The target is a GGDEF domain-containing protein from Pseudomonas.

Target sequence: MPRLSAVGISGLQAGEDVKLDLDHFKQVNDHYGHLAGDACLRHASQRIQQRLRSSDLLARFGGEEFVALLEGTDLTGALDLAEQLREDIARHPCHYQQHSISLSLSIGLHAGIPSTPNCIEHWLELADRALYRAKAEGRNRVIGYQDNACDDA

Starting binder: SEKEKEMLEQFAKNFNEKLERIKKILKEKGIEGLSKEERKKIYRKAKLSHAFGALVYQKNAELLEKNPELAKVLKEGIEEYKKIYEELKKYL

In silico complex, binder last:
């Protein structure tokens, strides 16, 4: 049975030895300046967008947080894509002026079958919980959940 | 910031391109020319895209207040997705 999923892609981590989440992105800004942080966000956004399909949507939800909507993708497919995104960010530093800034990405995702349009906010909450676990378990990793479809209101 | 606006502009572009692909299918086949399963798929795509776009709009309300042209483009796309899924609902 085909499945629709929502993927919360959140967090941008600096370095294999320096990880960027809320605190680590602040470290990029503190060390290299706010314009360097902006360059890193643009770099990450561009690389993520390049791997998404035309039916997928990517948006920034604040500071270093990105959110994506994936359609027609089950949990296995979403995990594979998220791992490709994570690896791609980890392998390609952001170049800004004379600096080569290593980044990494923590990803939380939730896959479900939508029953109502109001489910997307609930799915994002579940993806946020997965993202929290990814950060708590060491960052630079993907955590995914699969759950039942949301109830209708 | 100018970078936040740029990222939101890219979202709006991708969001509305997805909308235009859906509209092309509906124009070429008409709703009654779609199978029941095709109608359900497009209904769900439009409904999810509407909800996601509305959430993005809400999260960026302050930036959109300062950028009325971008706000209009996003709002028009959000409303078109809604019209599509409301119309398809009649044929499910």
């Amino acid at each position: 049975m085909p499945r629709l999923s929502a993927v919360g892609i959140s967090g941008l981590q600096a370095g294999e030895d320096v990880k960027l989440d809320l605190d680590h992105f602040k470290q990029v800004n503190d060390h290299y300046g706010h314009l360097a942080g902006d360059a890193c966000l643009r770099h990450a956004s561009q690389r993520i967008q390049q791997r998404l399909r035309s039916s997928d949507l990517l948006a920034r939800f604040g500071g270093e947080e990105f959110v994506a909507l994936l359609e027609g993708t089950d949990l296995t497919g979403a995990l594979d894509l998220a791992e490709q995104l994570r690896e791609d960010i980890a392998r390609h530093p952001c170049h800004y002026q004379q600096h080569s800034i290593s980044l990494s990405l923590s990803i939380g995702l939730h896959a479900g079958i939508p029953s109502t349009p109001n489910c997307i906010e609930h799915w994002l909450e579940l993806a946020d919980r997965a993202l929290y676990r990814a950060k708590a378990e060491g960052r630079n990793r993907v955590i995914g959940y699969q759950d039942n479809a949301c109830d209708d209101a | 910031s100018e970078k936040e606006k740029e990222m939101l502009e890219q979202f709006a572009k991708n969001f509305n391109e997805k909308l235009e692909r859906i509209k092309k299918i509906l124009k070429e086949k008409g709703i009654e020319g779609l199978s029941k399963e095709e109608r359900k798929k497009i209904y769900r795509k439009a409904k999810l895209s509407h909800a996601f776009g509305a959430l993005v709009y809400q999260k960026n309300a302050e930036l959109l207040e300062k950028n009325p042209e971008l706000a209009k483009v996003l709002k028009e796309g959000i409303e078109e997705y809604k019209k599509i899924y409301e119309e398809l609902k009649k044929y499910l």

All the structures and effects described here came from a structural model, so they are plausible predictions that have not been verified by experiment.

The first mutant was F11Y, in the binder's first helix, where Phe11 rested on the target's Leu57 and Ala59. The resulting complex was predicted to be looser than that of the starting design. Tyr11 kept Ala59 but lost Leu57, and although binder Leu48 picked up target Leu69 and Ile120, binder Leu55 let go of target Phe61. A hydroxyl was probably a poor fit for this greasy patch, and Phe11 stayed.

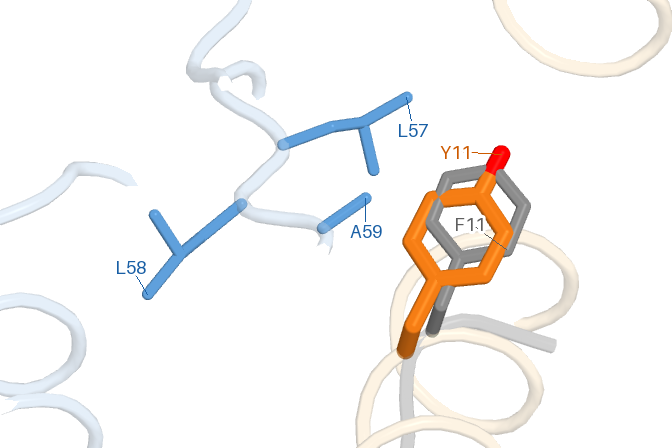
F11Y beside target Leu57, Leu58 and Ala59, with the old side chain in gray, the new one in orange and target residues in blue. Throughout, dashed lines are the polar contacts of just the one model drawn; the text goes by what most predictions agree on, which may be fewer bonds.

N60F changed a second-helix asparagine that only grazed the target's Arg60. The computed verdict on binding was strongly unfavorable. The model could no longer place the binder reliably, which left no new contacts to inspect. There may have been too little room for an aromatic ring at this edge, but that was only a guess.

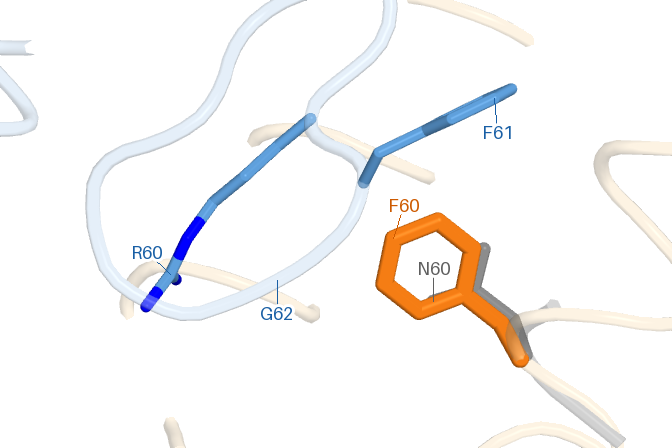
N60F laid onto the earlier design's pose, with target Arg60, Phe61 and Gly62.

R21M/F52Y touched both helices. Binder Arg21 lay against target Ser54 and hydrogen bonded to its backbone, while binder Phe52 sat among target Leu57, Ala59, Val67, Ala68, Leu69 and Ile120. Carrying both swaps, the binder was predicted to interact far more weakly than the starting design, and no dependable pose emerged. Burying a hydroxyl among those nonpolar residues could have been costly, as could losing the arginine's hydrogen bond, but the pair did not separate those effects.

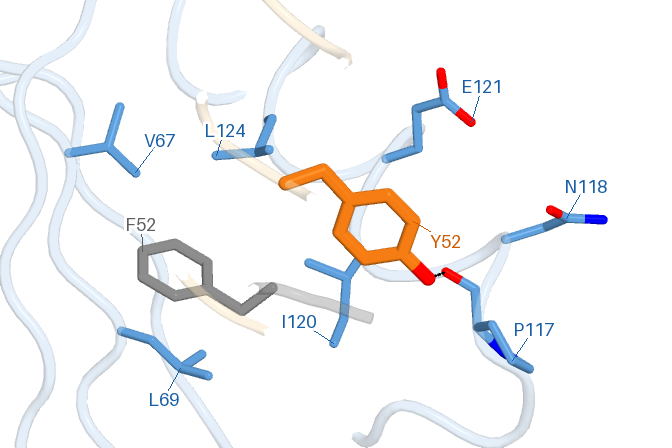
F52Y with target Val67, Leu69, Pro117, Asn118, Ile120, Glu121 and Leu124.

F15M replaced a first-helix phenylalanine that leaned on target Leu57. It seemed from the model that this left affinity much lower. Here too the binder's position was uncertain. Methionine is hydrophobic but flexible, so the rigid ring may have been needed to cover Leu57 or to brace the binder's own helices.

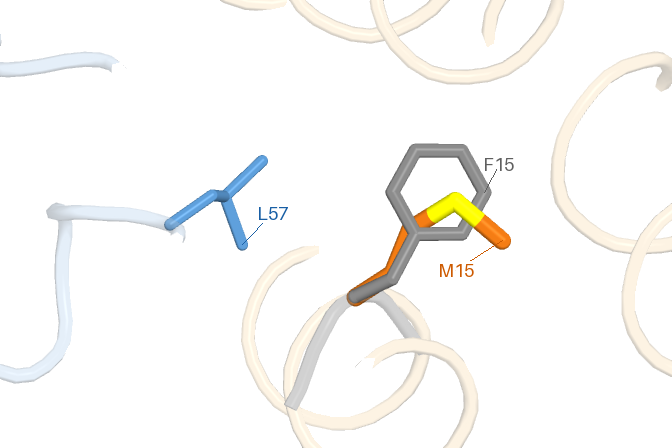
F15M laid onto the earlier design's pose, next to target Leu57.

Next came K45I, at a second-helix lysine that just brushed target Glu71. This complex was predicted to be tighter than the starting one. Ile45 settled against Glu71, where the lysine had made no salt bridge despite its opposite charge. A compact branched side chain probably fitted the glutamate's carbon stem better than a long, mobile one did. K45I became the current lead.

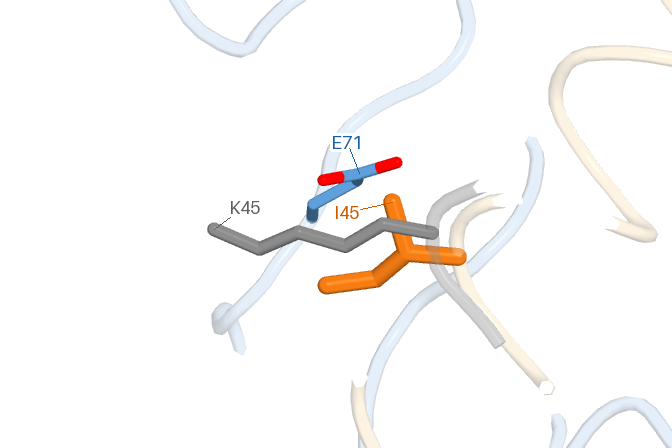
K45I beside target Glu71.

K3Y/K18R changed two lysines in the binder's first helix. Lys3 sat near the like charge of target Arg42, and Lys18 lay on target Leu57, hydrogen bonded to the Ser55 backbone and formed a salt bridge with Glu71. For this pair, the predicted binding verdict was neutral. Arg18 kept the lysine's contacts, while Tyr3 lay against target Asp38, Leu41, Arg42 and Arg60, hydrogen bonding to the last. The pose shifted, though: binder Arg21 left target Ser54 for Glu71, and binder Met7 lost target Leu41. Gains and losses may have cancelled, and neither swap was kept.

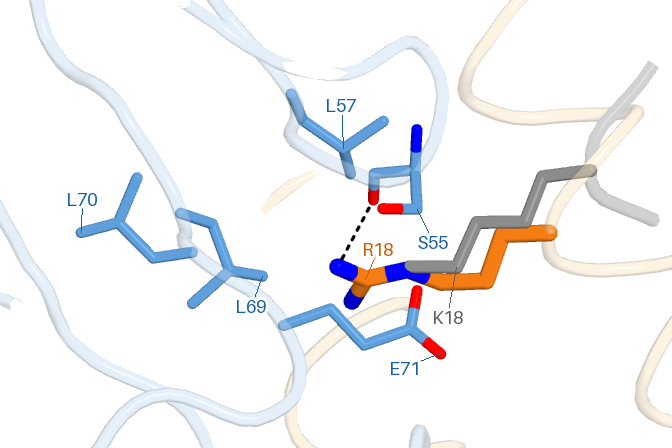
K18R with target Ser55, Leu57, Leu69, Leu70 and Glu71.

K41R altered a second-helix lysine with no lasting contact to the target. With this swap, the modelled interaction was much weaker than that of the current lead. Arg41 found no steady partner either, while binder Phe15 lost target Leu57 and binder Leu48 lost target Trp123. The local contacts did not explain so large a drop from so mild a change.

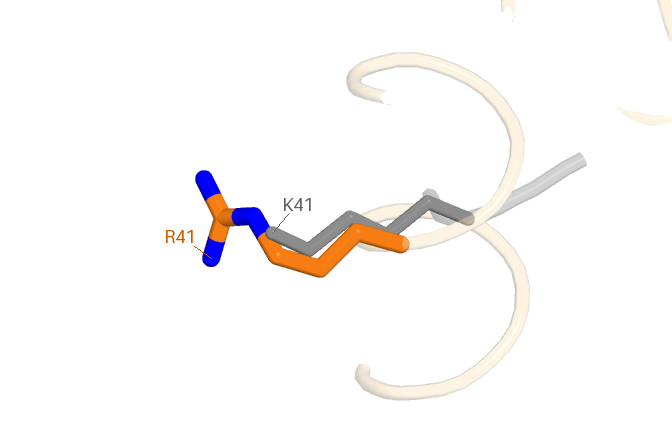
K41R, with no target residue close enough to be drawn.

V56L added a carbon to a second-helix valine that sat on target Ala59 and Phe61. Affinity appeared to fall sharply in the prediction. Leu56 touched the same residues, but the salt bridge from binder Glu4 to target Arg60 disappeared. The longer side chain may have propped the binder away from this strand of the target, so Val56 was retained.

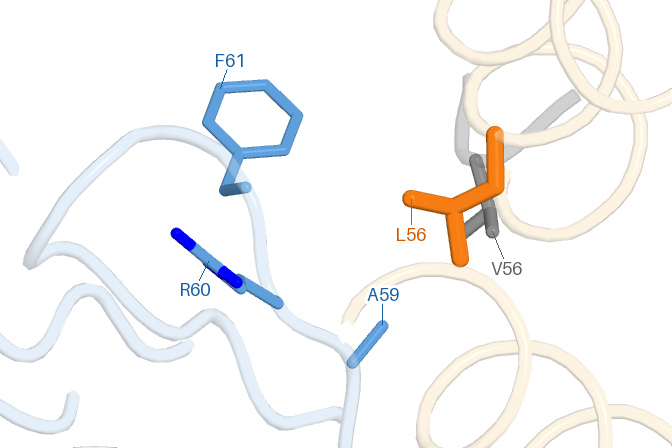
V56L with target Ala59, Arg60 and Phe61.

In R21Y/S49T, the binder residues replaced were Arg21, with its hold on target Ser54, and Ser49, which skimmed target Leu69 and Glu71. The predicted complex was about as tight as with the current lead. Tyr21 made no steady contact, and Thr49 lightly touched target Leu57 and Leu69. Either the Ser54 hydrogen bond was dispensable or the threonine made up for its loss. The lead stayed as it was.

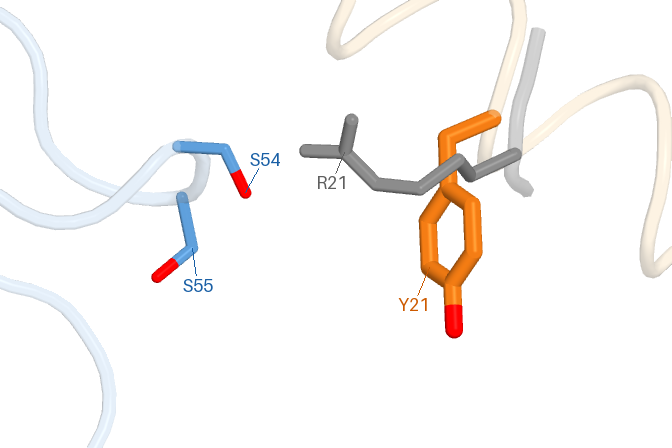
R21Y near target Ser54 and Ser55.

R44Q/S49T paired the same threonine swap with a change to binder Arg44, which rested on target Pro114. This time the computed verdict on binding was favorable. Gln44 had no steady contact in this model, and Thr49 again grazed target Leu57 and Leu69. Binder Leu48 gained target Leu69, while binder Phe52 lost target Ala68. The second helix may have seated itself better on the hydrophobic surface, but neither swap was tested alone, so the credit belonged to the pair. Both joined K45I in the current lead.

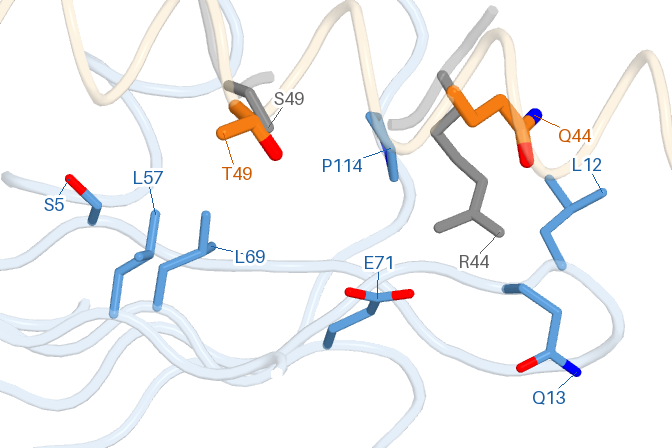
R44Q/S49T with target Ser5, Leu12, Gln13, Leu57, Leu69, Glu71 and Pro114.

F52L changed the binder phenylalanine lodged among target Leu57, Ala59, Val67, Leu69 and Ile120. Carrying leucine there, the binder was expected to hold the target more weakly than the current lead did. Leu52 kept Leu57 and Leu69 and reached Phe61, but gave up Ala59, Val67 and Ile120. Binder Met7 also lost target Phe66, and binder Val56 lost target Ala59. Leucine was probably too small to fill the site, and Phe52 stayed.

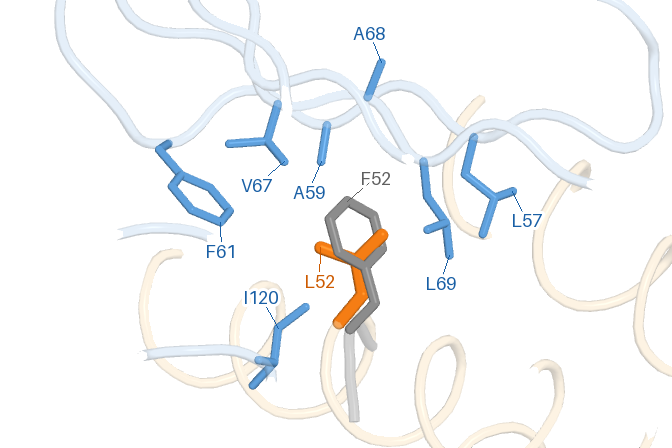
F52L with target Leu57, Ala59, Phe61, Val67, Ala68, Leu69 and Ile120.

K41R was then tried on the updated lead, where binder Lys41 still had no steady partner. It seemed to leave predicted affinity where it was. Arg41 only brushed target Glu71. The earlier steep drop did not recur, which suggested that it depended on the surrounding sequence or on variability in the modelling. Arginine had helped in neither setting and was not kept.

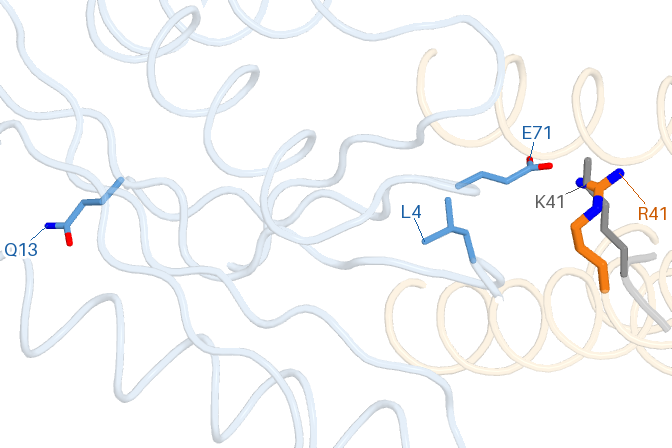
K41R with target Leu4, Gln13 and Glu71.

K3V returned to the start of the first helix. In the current lead, binder Lys3 touched target Asp38 and Leu41 and formed a salt bridge with Asp38, but also sat near the positive charge of target Arg60. The complex bearing valine was predicted to be tighter. Val3 nestled against Asp38, Leu41 and Arg42. Removing a positive charge near the target's arginines probably outweighed the lost salt bridge. Tyrosine had also removed that charge, with no net gain alongside K18R, so small size may have mattered too. K3V was carried forward.

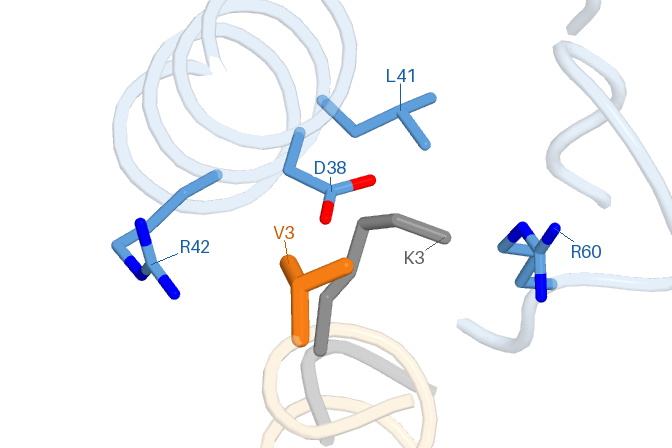
K3V with target Asp38, Leu41, Arg42 and Arg60.

L48W enlarged a second-helix leucine that contacted target Leu69, Ile120 and Trp123. For the tryptophan, the modelled binding verdict was neutral. Trp48 kept Leu69 and Ile120 and traded Trp123 for target Ile9. The site apparently had room for the ring but offered no net reward for it, so Leu48 remained.

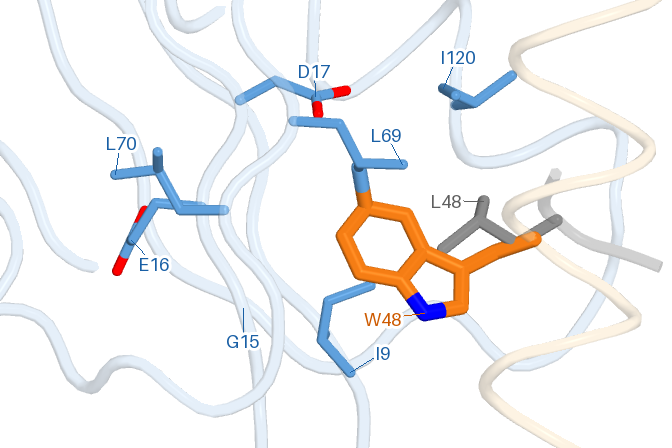
L48W with target Ile9, Gly15, Glu16, Asp17, Leu69, Leu70 and Ile120.

K47G removed a second-helix side chain that lay on target Pro117. The mutant's computed interaction matched that of the current lead. Gly47 hardly reached Pro117, but binder Tyr85 now made contact with that proline, while binder Val3 lost target Leu41. The lysine probably contributed little that a neighbor could not supply. The swap was not adopted.

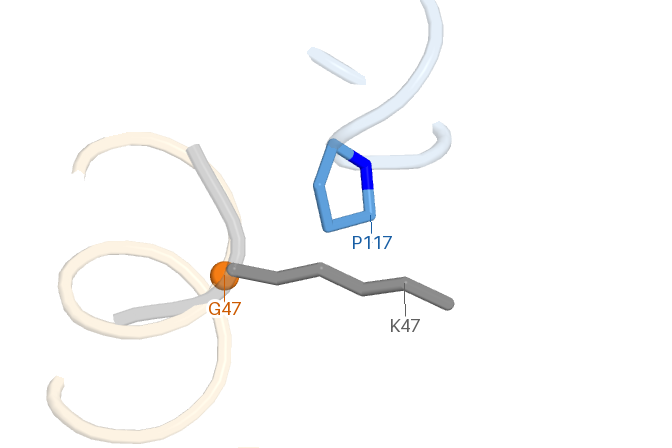
K47G beside target Pro117.

K47R put a larger basic residue in place of that same lysine over target Pro117. Predicted affinity seemed to stay level. Arg47 made only glancing contact with target Pro117 and Asn118. Binder Leu55 gained target Glu121, while binder Val3 lost target Leu41 and binder Leu48 lost target Ile120. Together with the glycine result, this pointed to a tolerant rim position, and Lys47 stayed.

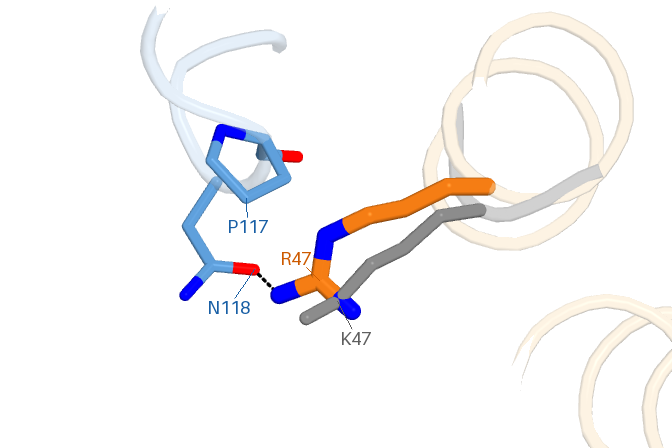
K47R with target Pro117 and Asn118.

E37A trimmed a second-helix glutamate that had no steady contact with the target. The complex was predicted to be no different in strength from that of the current lead. Ala37 likewise stayed clear of the target, though binder Leu48 picked up target Leu4. The position was probably too peripheral to matter, and the swap was left out.

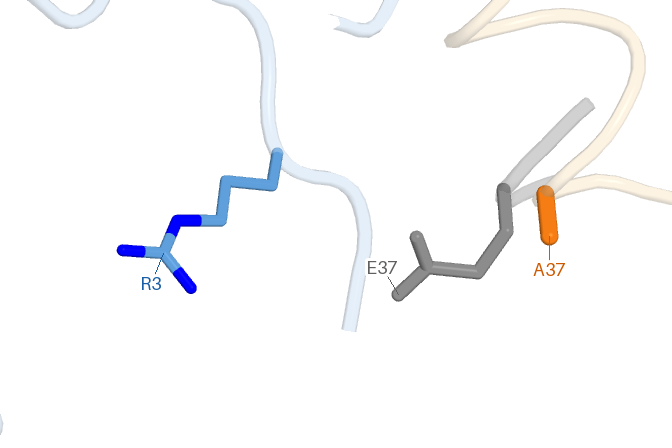
E37A near target Arg3.

The best design overall was therefore K3V/R44Q/K45I/S49T, predicted to bind far better than the starting design, with a confidently modelled interface.

Final binder: SEVEKEMLEQFAKNFNEKLERIKKILKEKGIEGLSKEERKKIYQIAKLTHAFGALVYQKNAELLEKNPELAKVLKEGIEEYKKIYEELKKYL

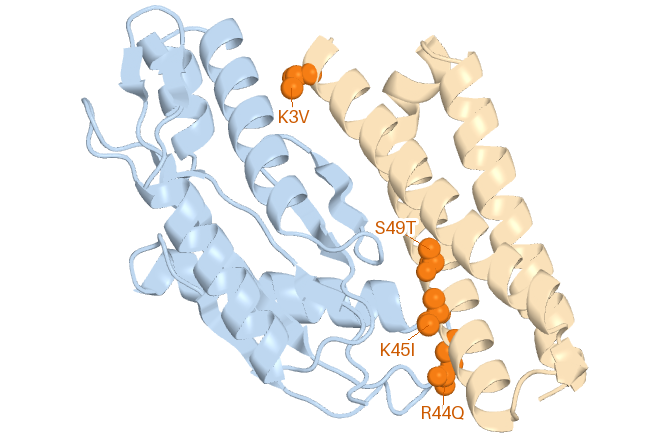
The whole final complex, with the target in pale blue, the binder in pale orange and the side chains that differ from the start as orange spheres.

Taken together, the predictions favored a closely fitted hydrophobic core over the target's Leu57, Ala59, Phe61, Val67, Leu69 and Ile120. On the binder, that meant phenylalanine at 11 and 52, a small valine at 56, and a large hydrophobic residue at 48, where leucine and tryptophan did equally well. Phe15 was also worth keeping, although it made no steady target contact in the final model.

Around that core, the predictions favored compact, uncharged side chains: binder Val3 against target Asp38, Leu41 and Arg42, and binder Ile45 against target Glu71. Gln44 and Thr49 helped as a pair, and in the final model Gln44 hydrogen bonded to the backbone of target Pro114. The final design also kept salt bridges from binder Glu4, Glu6 and Lys18 to target Arg60, Arg42 and Glu71, respectively, though none was tested by itself. Binder positions 37 and 47 tolerated the changes tried.

The changes to avoid, by these predictions, were a hydroxyl on the ring at binder position 11, methionine at 15, leucine at 52 or 56, and phenylalanine at 60. Tyrosine at 52 was suspect but was tried only in a pair, and a positive charge at 3, close to the target's arginines, looked better left out.